An arginine at the start of a helix, exposing both its charged side chain and its backbone, is the most distinctive residue of this site on the ferric uptake regulation protein from a Marinimicrobia bacterium. The binder is a 90-residue minibinder that meets the site with the face of a β-sheet. All structures here are computed, and every effect on binding is a prediction drawn from them, not a measurement.

Target sequence: MVMTDSELKKFKNILKDENLKMTPQRVEVFRQVCDSNEHQESEEIFISLRKRDVNISRATVYRTMDILYQYDLVQRMDIGDGKWRYEHWLDYNQHDHLICIRCGTIVEFLNTQMEEIQNNVAKKFDYELIRHVHQLFGLCKQCRKTPVSVH

Starting binder: MRKVKASEVNRLKGSEEVEVEFEGETYEVEAYVNPDQSAYAAVQNEEDDIEEVFIKQGETGEIRLESGVVFDFENSTEPNIVILLKVRRL

Here is the predicted structure of the unmutated complex.
Amino acid sequence: MVMTDSELKKFKNILKDENLKMTPQRVEVFRQVCDSNEHQESEEIFISLRKRDVNISRATVYRTMDILYQYDLVQRMDIGDGKWRYEHWLDYNQHDHLICIRCGTIVEFLNTQMEEIQNNVAKKFDYELIRHVHQLFGLCKQCRKTPVSVH
Amino acid sequence: MRKVKASEVNRLKGSEEVEVEFEGETYEVEAYVNPDQSAYAAVQNEEDDIEEVFIKQGETGEIRLESGVVFDFENSTEPNIVILLKVRRL
């Protein structure tokens, strides 16, 4: 996914409200999440940026990720290992996730029938639906063929 | 960005960034407190040189720049507070 001009303007305003400068480094943090097909932790984002020779501190990366999450420019998930992983979030492109509990592979999906059911539930109780989070946990094709390991 | 005086003890709340002037140079000082209350403190000069230190809660840490300027920090026992104790020249 590509960071839009609208998102960049929103990000600039958010940083101003938080008394932070909009620096090239902070833009690169947001860009890293938008350009990645992976669901990265903040530390993995930091490492990726340093590998691309972005001169940045962990303090900056971690704070920027917290801000991006707080203001709904990214979403995060825990796939069962206690680590927050982040993805670019767009109002018009909300995906659900199918997660392999063994290898951590994530499949993004969108199903309009599920959306209709969710909307109908909200309507039944006279709620305005703002957002949803839907994660399905199972075993991928590869992991289904692998014998269970004894710990 | 909040501008603070190098001559004072400055409290940085949670994840805060402030601007400090010392001996005619401007520095960006930044703190990030982790969920376990450990912290990172970082200093960036006008030439984009960045130095960082990790500080356990209740401990002090130091960032020494190549110029000889030293930033002294304390990761407070008070939750989500990092203190910039002083800025000095060696």

That arginine, target R58, lies against binder Y40 and E52. Binder Y32 rests further along the same helix, while E17 and E30 pair with target R26, and E28 with target K21. Each mutant is built from and compared with the reference, the best design so far.

M1S+S15G ranks higher than the starting design and becomes the reference. Binder M1 lay against target K21, whereas S1 forms a hydrogen bond with target N19, backbone to backbone. On the second strand, G15 replaces the serine's packing against target R63 with a backbone hydrogen bond, and binder Y40 gains contact with target Y62. Smaller side chains may allow a closer approach, though neither mutation is tested alone.

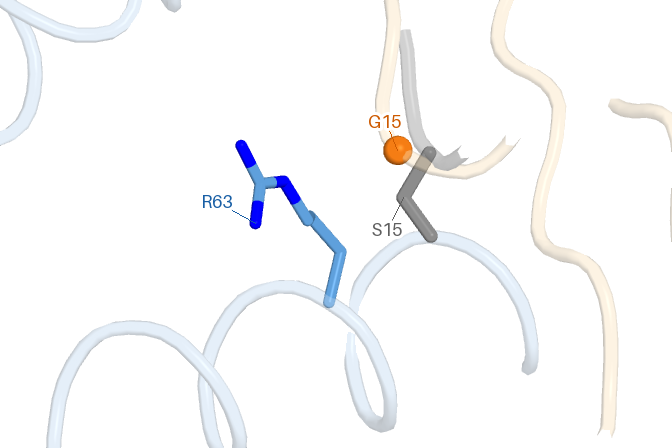
S15G beside target R63, with the old side chain in gray, the new residue in orange and the target in blue. Here and below, any dashes link polar atoms that lie close in one sampled model; the text counts only contacts that most of the models share.

E17Q+E52Q scores far below the reference, and no reliable complex is modeled. Binder E17 formed a salt bridge with target R26, and E52 bound both the side chain and backbone of target R58. Glutamine keeps the size but removes the charge, which suggests that this basic surface needs at least one of the two carboxylates.

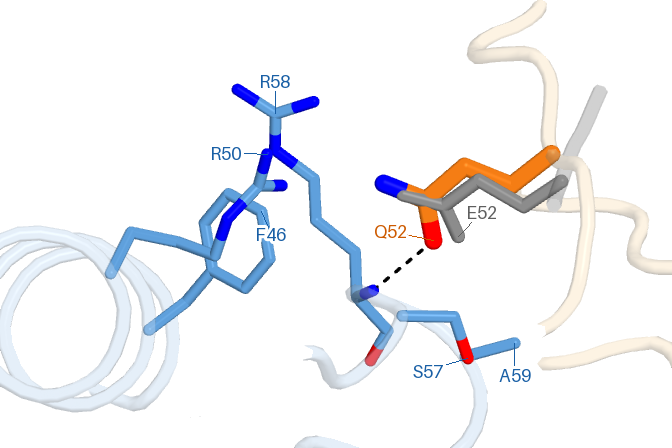
E52Q among target F46, R50, S57, R58 and A59.

E30D+Y40F is predicted to be tolerated, with no gain, and is not kept. The shorter D30 retains the hydrogen bond to target T60 but loses R26 and A59, while F40 still lies against target R58 and Y62 but leaves A59. The contacts of binder G15 with target R63 and binder E52 with target S57 also lapse. Apparently the salt bridge at position 30 and the hydroxyl at 40 are dispensable here.

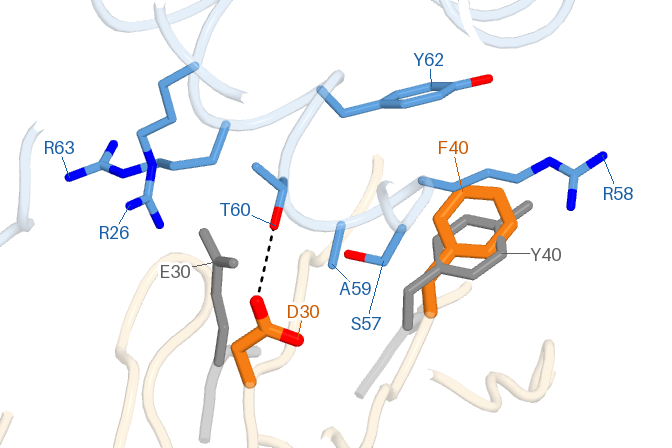
E30D+Y40F with target R26, R58, A59, T60 and Y62.

S1H+Y32Q+I50S+E52Y underperforms severely in silico, leaving the binder without a credible placement. Binder Y32 covered target A59, Y62, R63 and D66, I50 lay along the target's N55–S57 loop, and E52 held target R58. Losing a ring, a hydrophobic contact and a charge together is a likely cause, and the share of S1H is unknown.

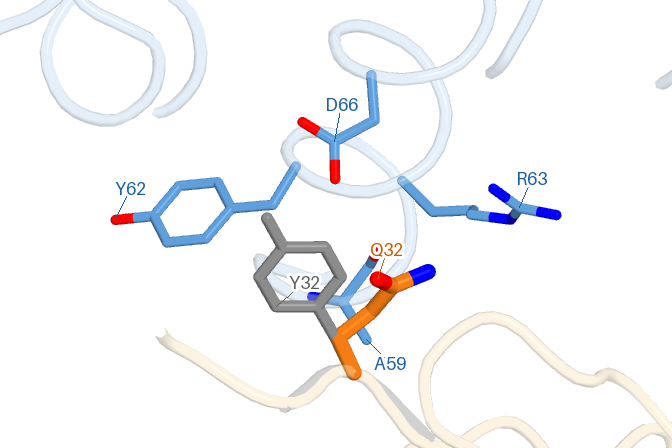
Y32Q, superposed on the reference pose, with target A59, Y62, R63 and D66.

E30Q+Y32K+A42Y+I50K ranks far lower, with no dependable binding mode. It neutralizes the acid facing target R26 and substitutes lysines for two packing residues, probably inviting repulsion from the basic site. Tyrosine may also be too large at binder position 42, where alanine only grazed target S57 and A59.

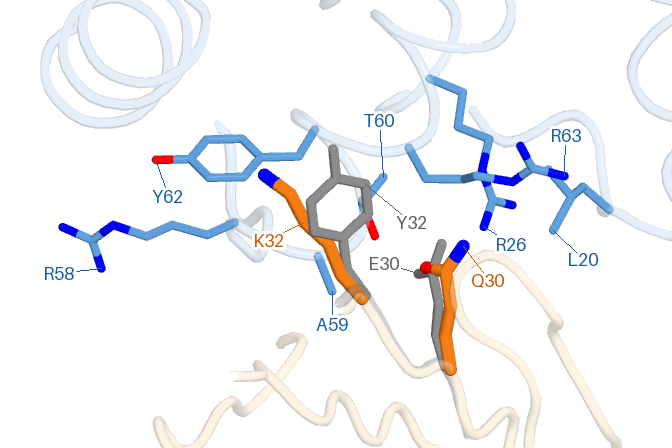
Y32K+E30Q, overlaid on the reference pose, near target R26, A59, T60, Y62 and R63.

G15Y+E17D is predicted to be highly damaging, and its complex is uncertain. A ring at binder position 15 could obstruct the backbone's approach to target R63, while aspartate at 17 may fall short of target R26. The two effects cannot be separated.

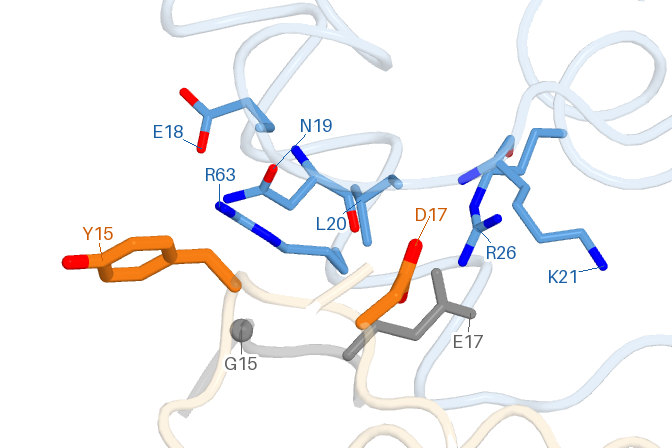
G15Y+E17D, placed on the reference pose, with target L20, K21, R26 and R63.

With G15W+A42L, the design scores far below the reference and has no convincing docked arrangement. Both mutations enlarge small binder residues close to the target, G15 at R63 and A42 at S57 and A59. Crowding at either spot would plausibly hold the sheet away from the helix.

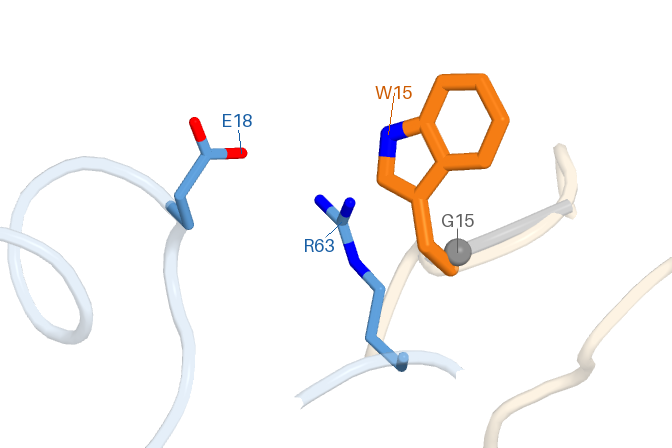
G15W, superposed on the reference pose, with target E18 and R63.

S1T+A42K likewise ranks far lower, without a trustworthy structure. Binder S1 contacted target N19 through its backbone, which threonine could in principle still do. Suspicion therefore falls on K42, a long cation introduced beside target S57 and A59, although it is not isolated.

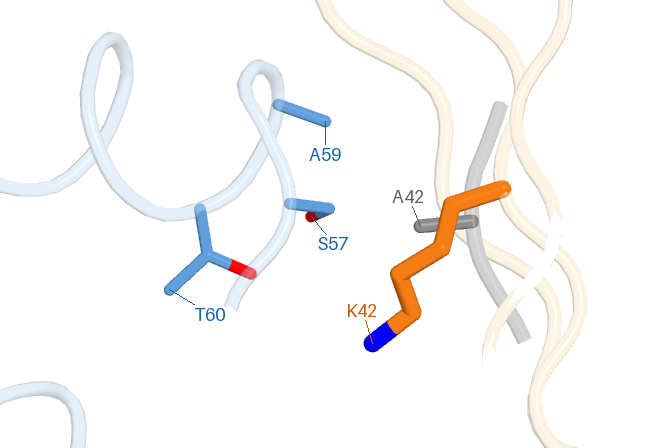
A42K next to target S57, A59 and T60.

E28D+E47D outperforms the reference in silico, and both mutations are carried forward. On the third strand, D28 packs against target K21 and forms a salt bridge with it, just as glutamate did. Loop position 47 has no persistent target contact in either form. A shorter acid might pair at a lower cost in flexibility, but the contacts do not explain the gain.

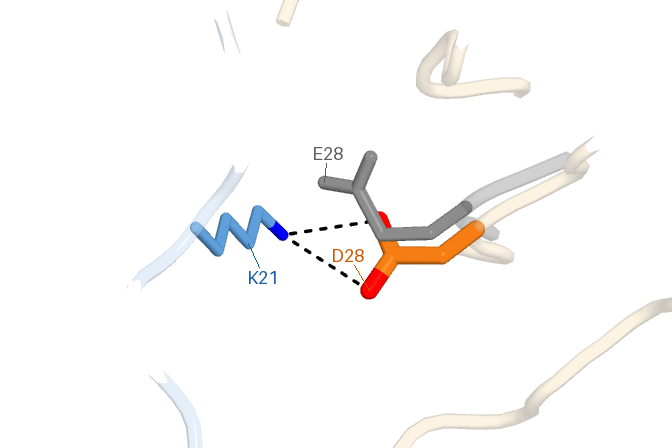
E28D beside target K21.

S1M+A31V+N34K+I63V is predicted to be advantageous and becomes the reference. The restored methionine gives up serine's hydrogen bonds to target N19 and merely brushes it. Binder K34, like the asparagine before it, only skims target Y62, and binder positions 31 and 63 make no lasting target contact. Binder E19 loses a salt bridge to target K21, and binder Y40 and I50 lose packing on target Y62 and I56, respectively. These losses cannot account for the improvement; valine's preference for β-strands is one possible contribution.

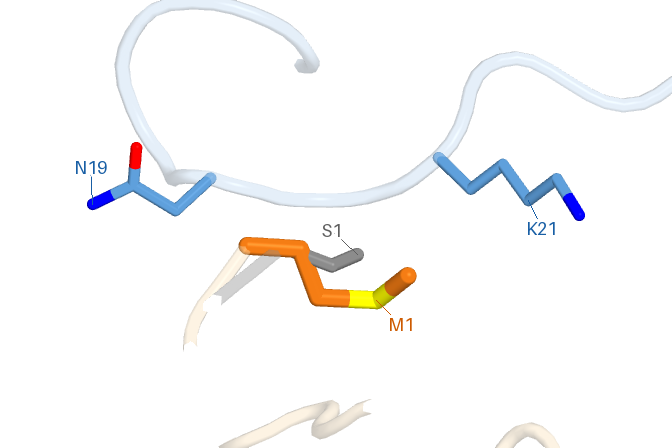
S1M with target N19 and K21.

E30K+E52Y ranks far below this reference and yields no reliable complex. Lysine puts a positive charge where binder E30 paired with target R26. Tyrosine removes the carboxylate that accepted hydrogen bonds from the backbone of target R58 and A59, a role well suited to an acid at the start of a helix. Either change could be responsible.

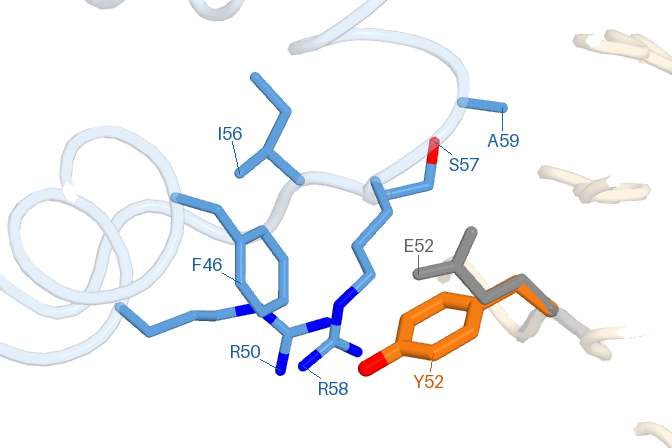
E52Y, overlaid on the reference pose, among target F46, R50, I56, S57, R58 and A59.

Y32E+E52H underperforms by a wide margin in silico, with its placement unresolved. Glutamate lacks the broad ring of binder Y32 and may be repelled by target D66, to which the tyrosine was hydrogen-bonded. Histidine at 52 is probably a poor substitute for an anion against the target backbone.

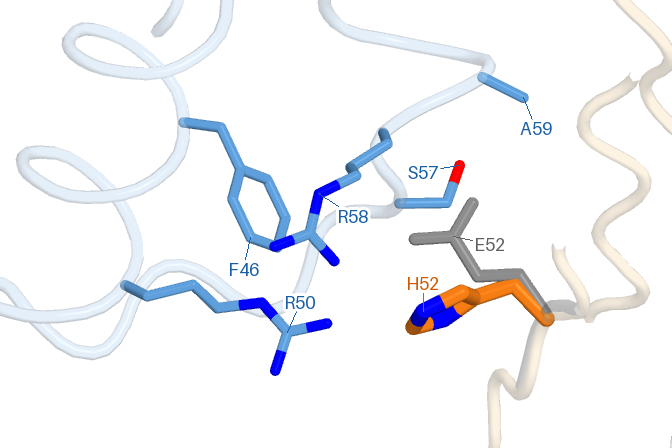
E52H, placed on the reference pose, with target F46, R50, S57, R58 and A59.

T26D+F54E ranks level with the reference and is not retained. Neither binder strand position engages the target steadily before or after, although binder Y40 regains target Y62. Extra negative charge without a partner appears to offer little.

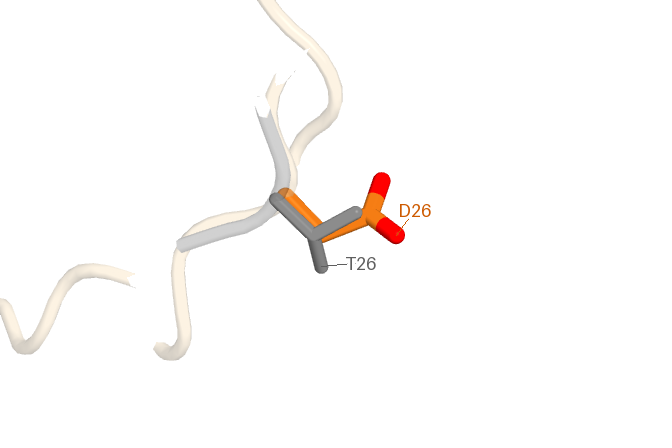
T26D on the binder, with no target residue near enough to draw.

R64E+D72E is predicted to be neutral, so the reference stands. These residues, on the binder's sixth and seventh strands, remain out of regular contact with the target, which probably explains why even a charge reversal is tolerated.

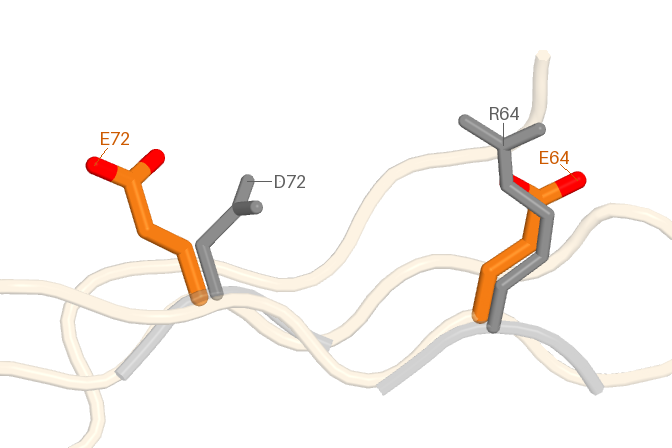
R64E+D72E on the binder, with no target residue within drawing range.

For E17H+E52P, the predicted damage is large, and no dependable pose emerges. Histidine replaces the acid that bridged to target R26 and hydrogen-bonded to the backbone of target K21. Proline cannot reproduce the bonds from binder E52 to target R58 and A59, and may also distort the fifth strand.

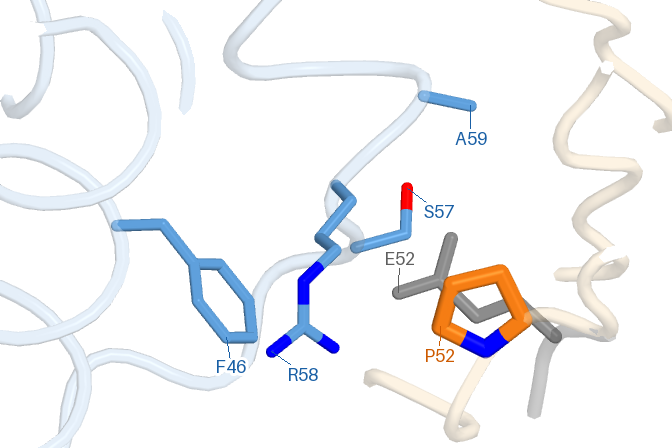
E52P, superposed on the reference pose, with target F46, S57, R58 and A59.

E17A+Y40F+A42M+E52Y scores far below the reference, again without a credible complex. Since Y40F was tolerated earlier, the likelier causes are the loss of the acids facing target R26 and R58, and the added bulk at binder position 42.

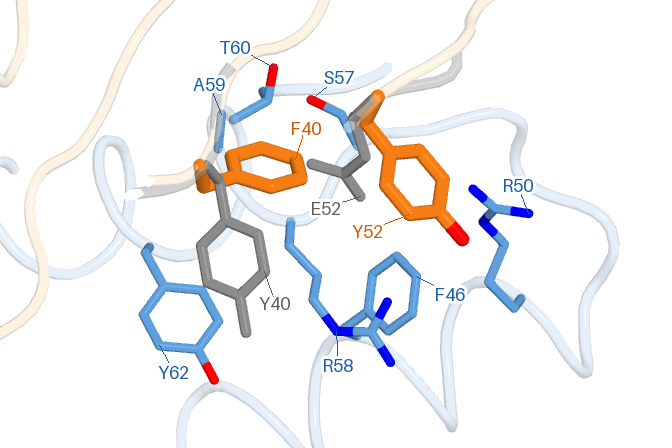
E52Y+Y40F, overlaid on the reference pose, near target F46, S57, R58, A59 and Y62.

E30D+Y32I ranks far lower, although its interface can still be modeled. Binder D30 keeps only the hydrogen bond to target T60. I32 still packs against target A59, Y62 and R63 but loses all contact with D66. Binder E52 gains a salt bridge to target R58, yet both it and Y40 release target A59, and binder E17 loses the backbone of target K21. The earlier tolerance of E30D points to the missing tyrosine, though that comparison involves a different background.

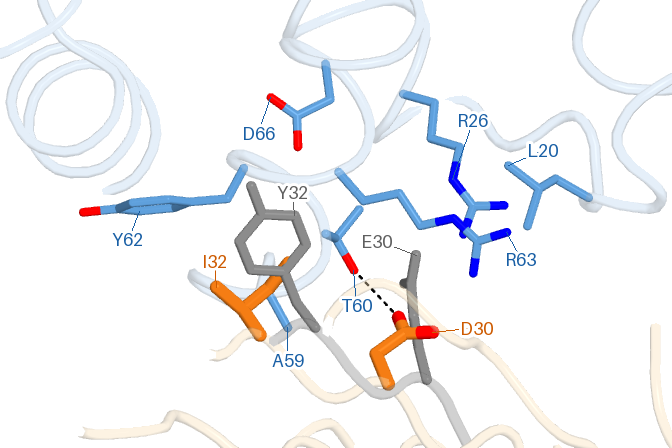
Y32I+E30D with target R26, A59, T60, Y62, R63 and D66.

The best design overall is the reference established by S1M+A31V+N34K+I63V. It differs from the start by S15G+E28D+A31V+N34K+E47D+I63V, ranks far higher than the start, and has a confidently predicted interface.

Final binder: MRKVKASEVNRLKGGEEVEVEFEGETYDVEVYVKPDQSAYAAVQNEDDDIEEVFIKQGETGEVRLESGVVFDFENSTEPNIVILLKVRRL

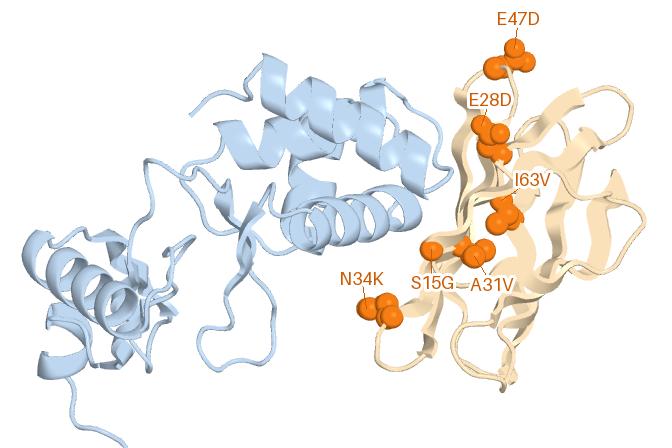
The final complex, with the target in pale blue, the binder in pale orange and side chains that differ from the start as orange spheres.

For this target, the predictions favor a sheet with precisely placed acids. Binder E17 pairs with target R26, D28 with target K21, and E52 with the backbone of target R58 and A59. An acid at binder position 30 holds target T60, and glutamate there also reaches R26. Tyrosine is preferred at binder position 32, where it covers the helix and bonds to target D66. Either tyrosine or phenylalanine serves at 40 against target R58, and I50 supplies packing at target N55.

The predictions also favor small binder residues at 15 and 42, namely glycine and alanine. Every mutant that puts bulk at either position, replaces E17, Y32 or E52, or removes the negative charge at 30 ranks far lower. Those changes are best avoided, with the caution that each is seen only alongside other mutations.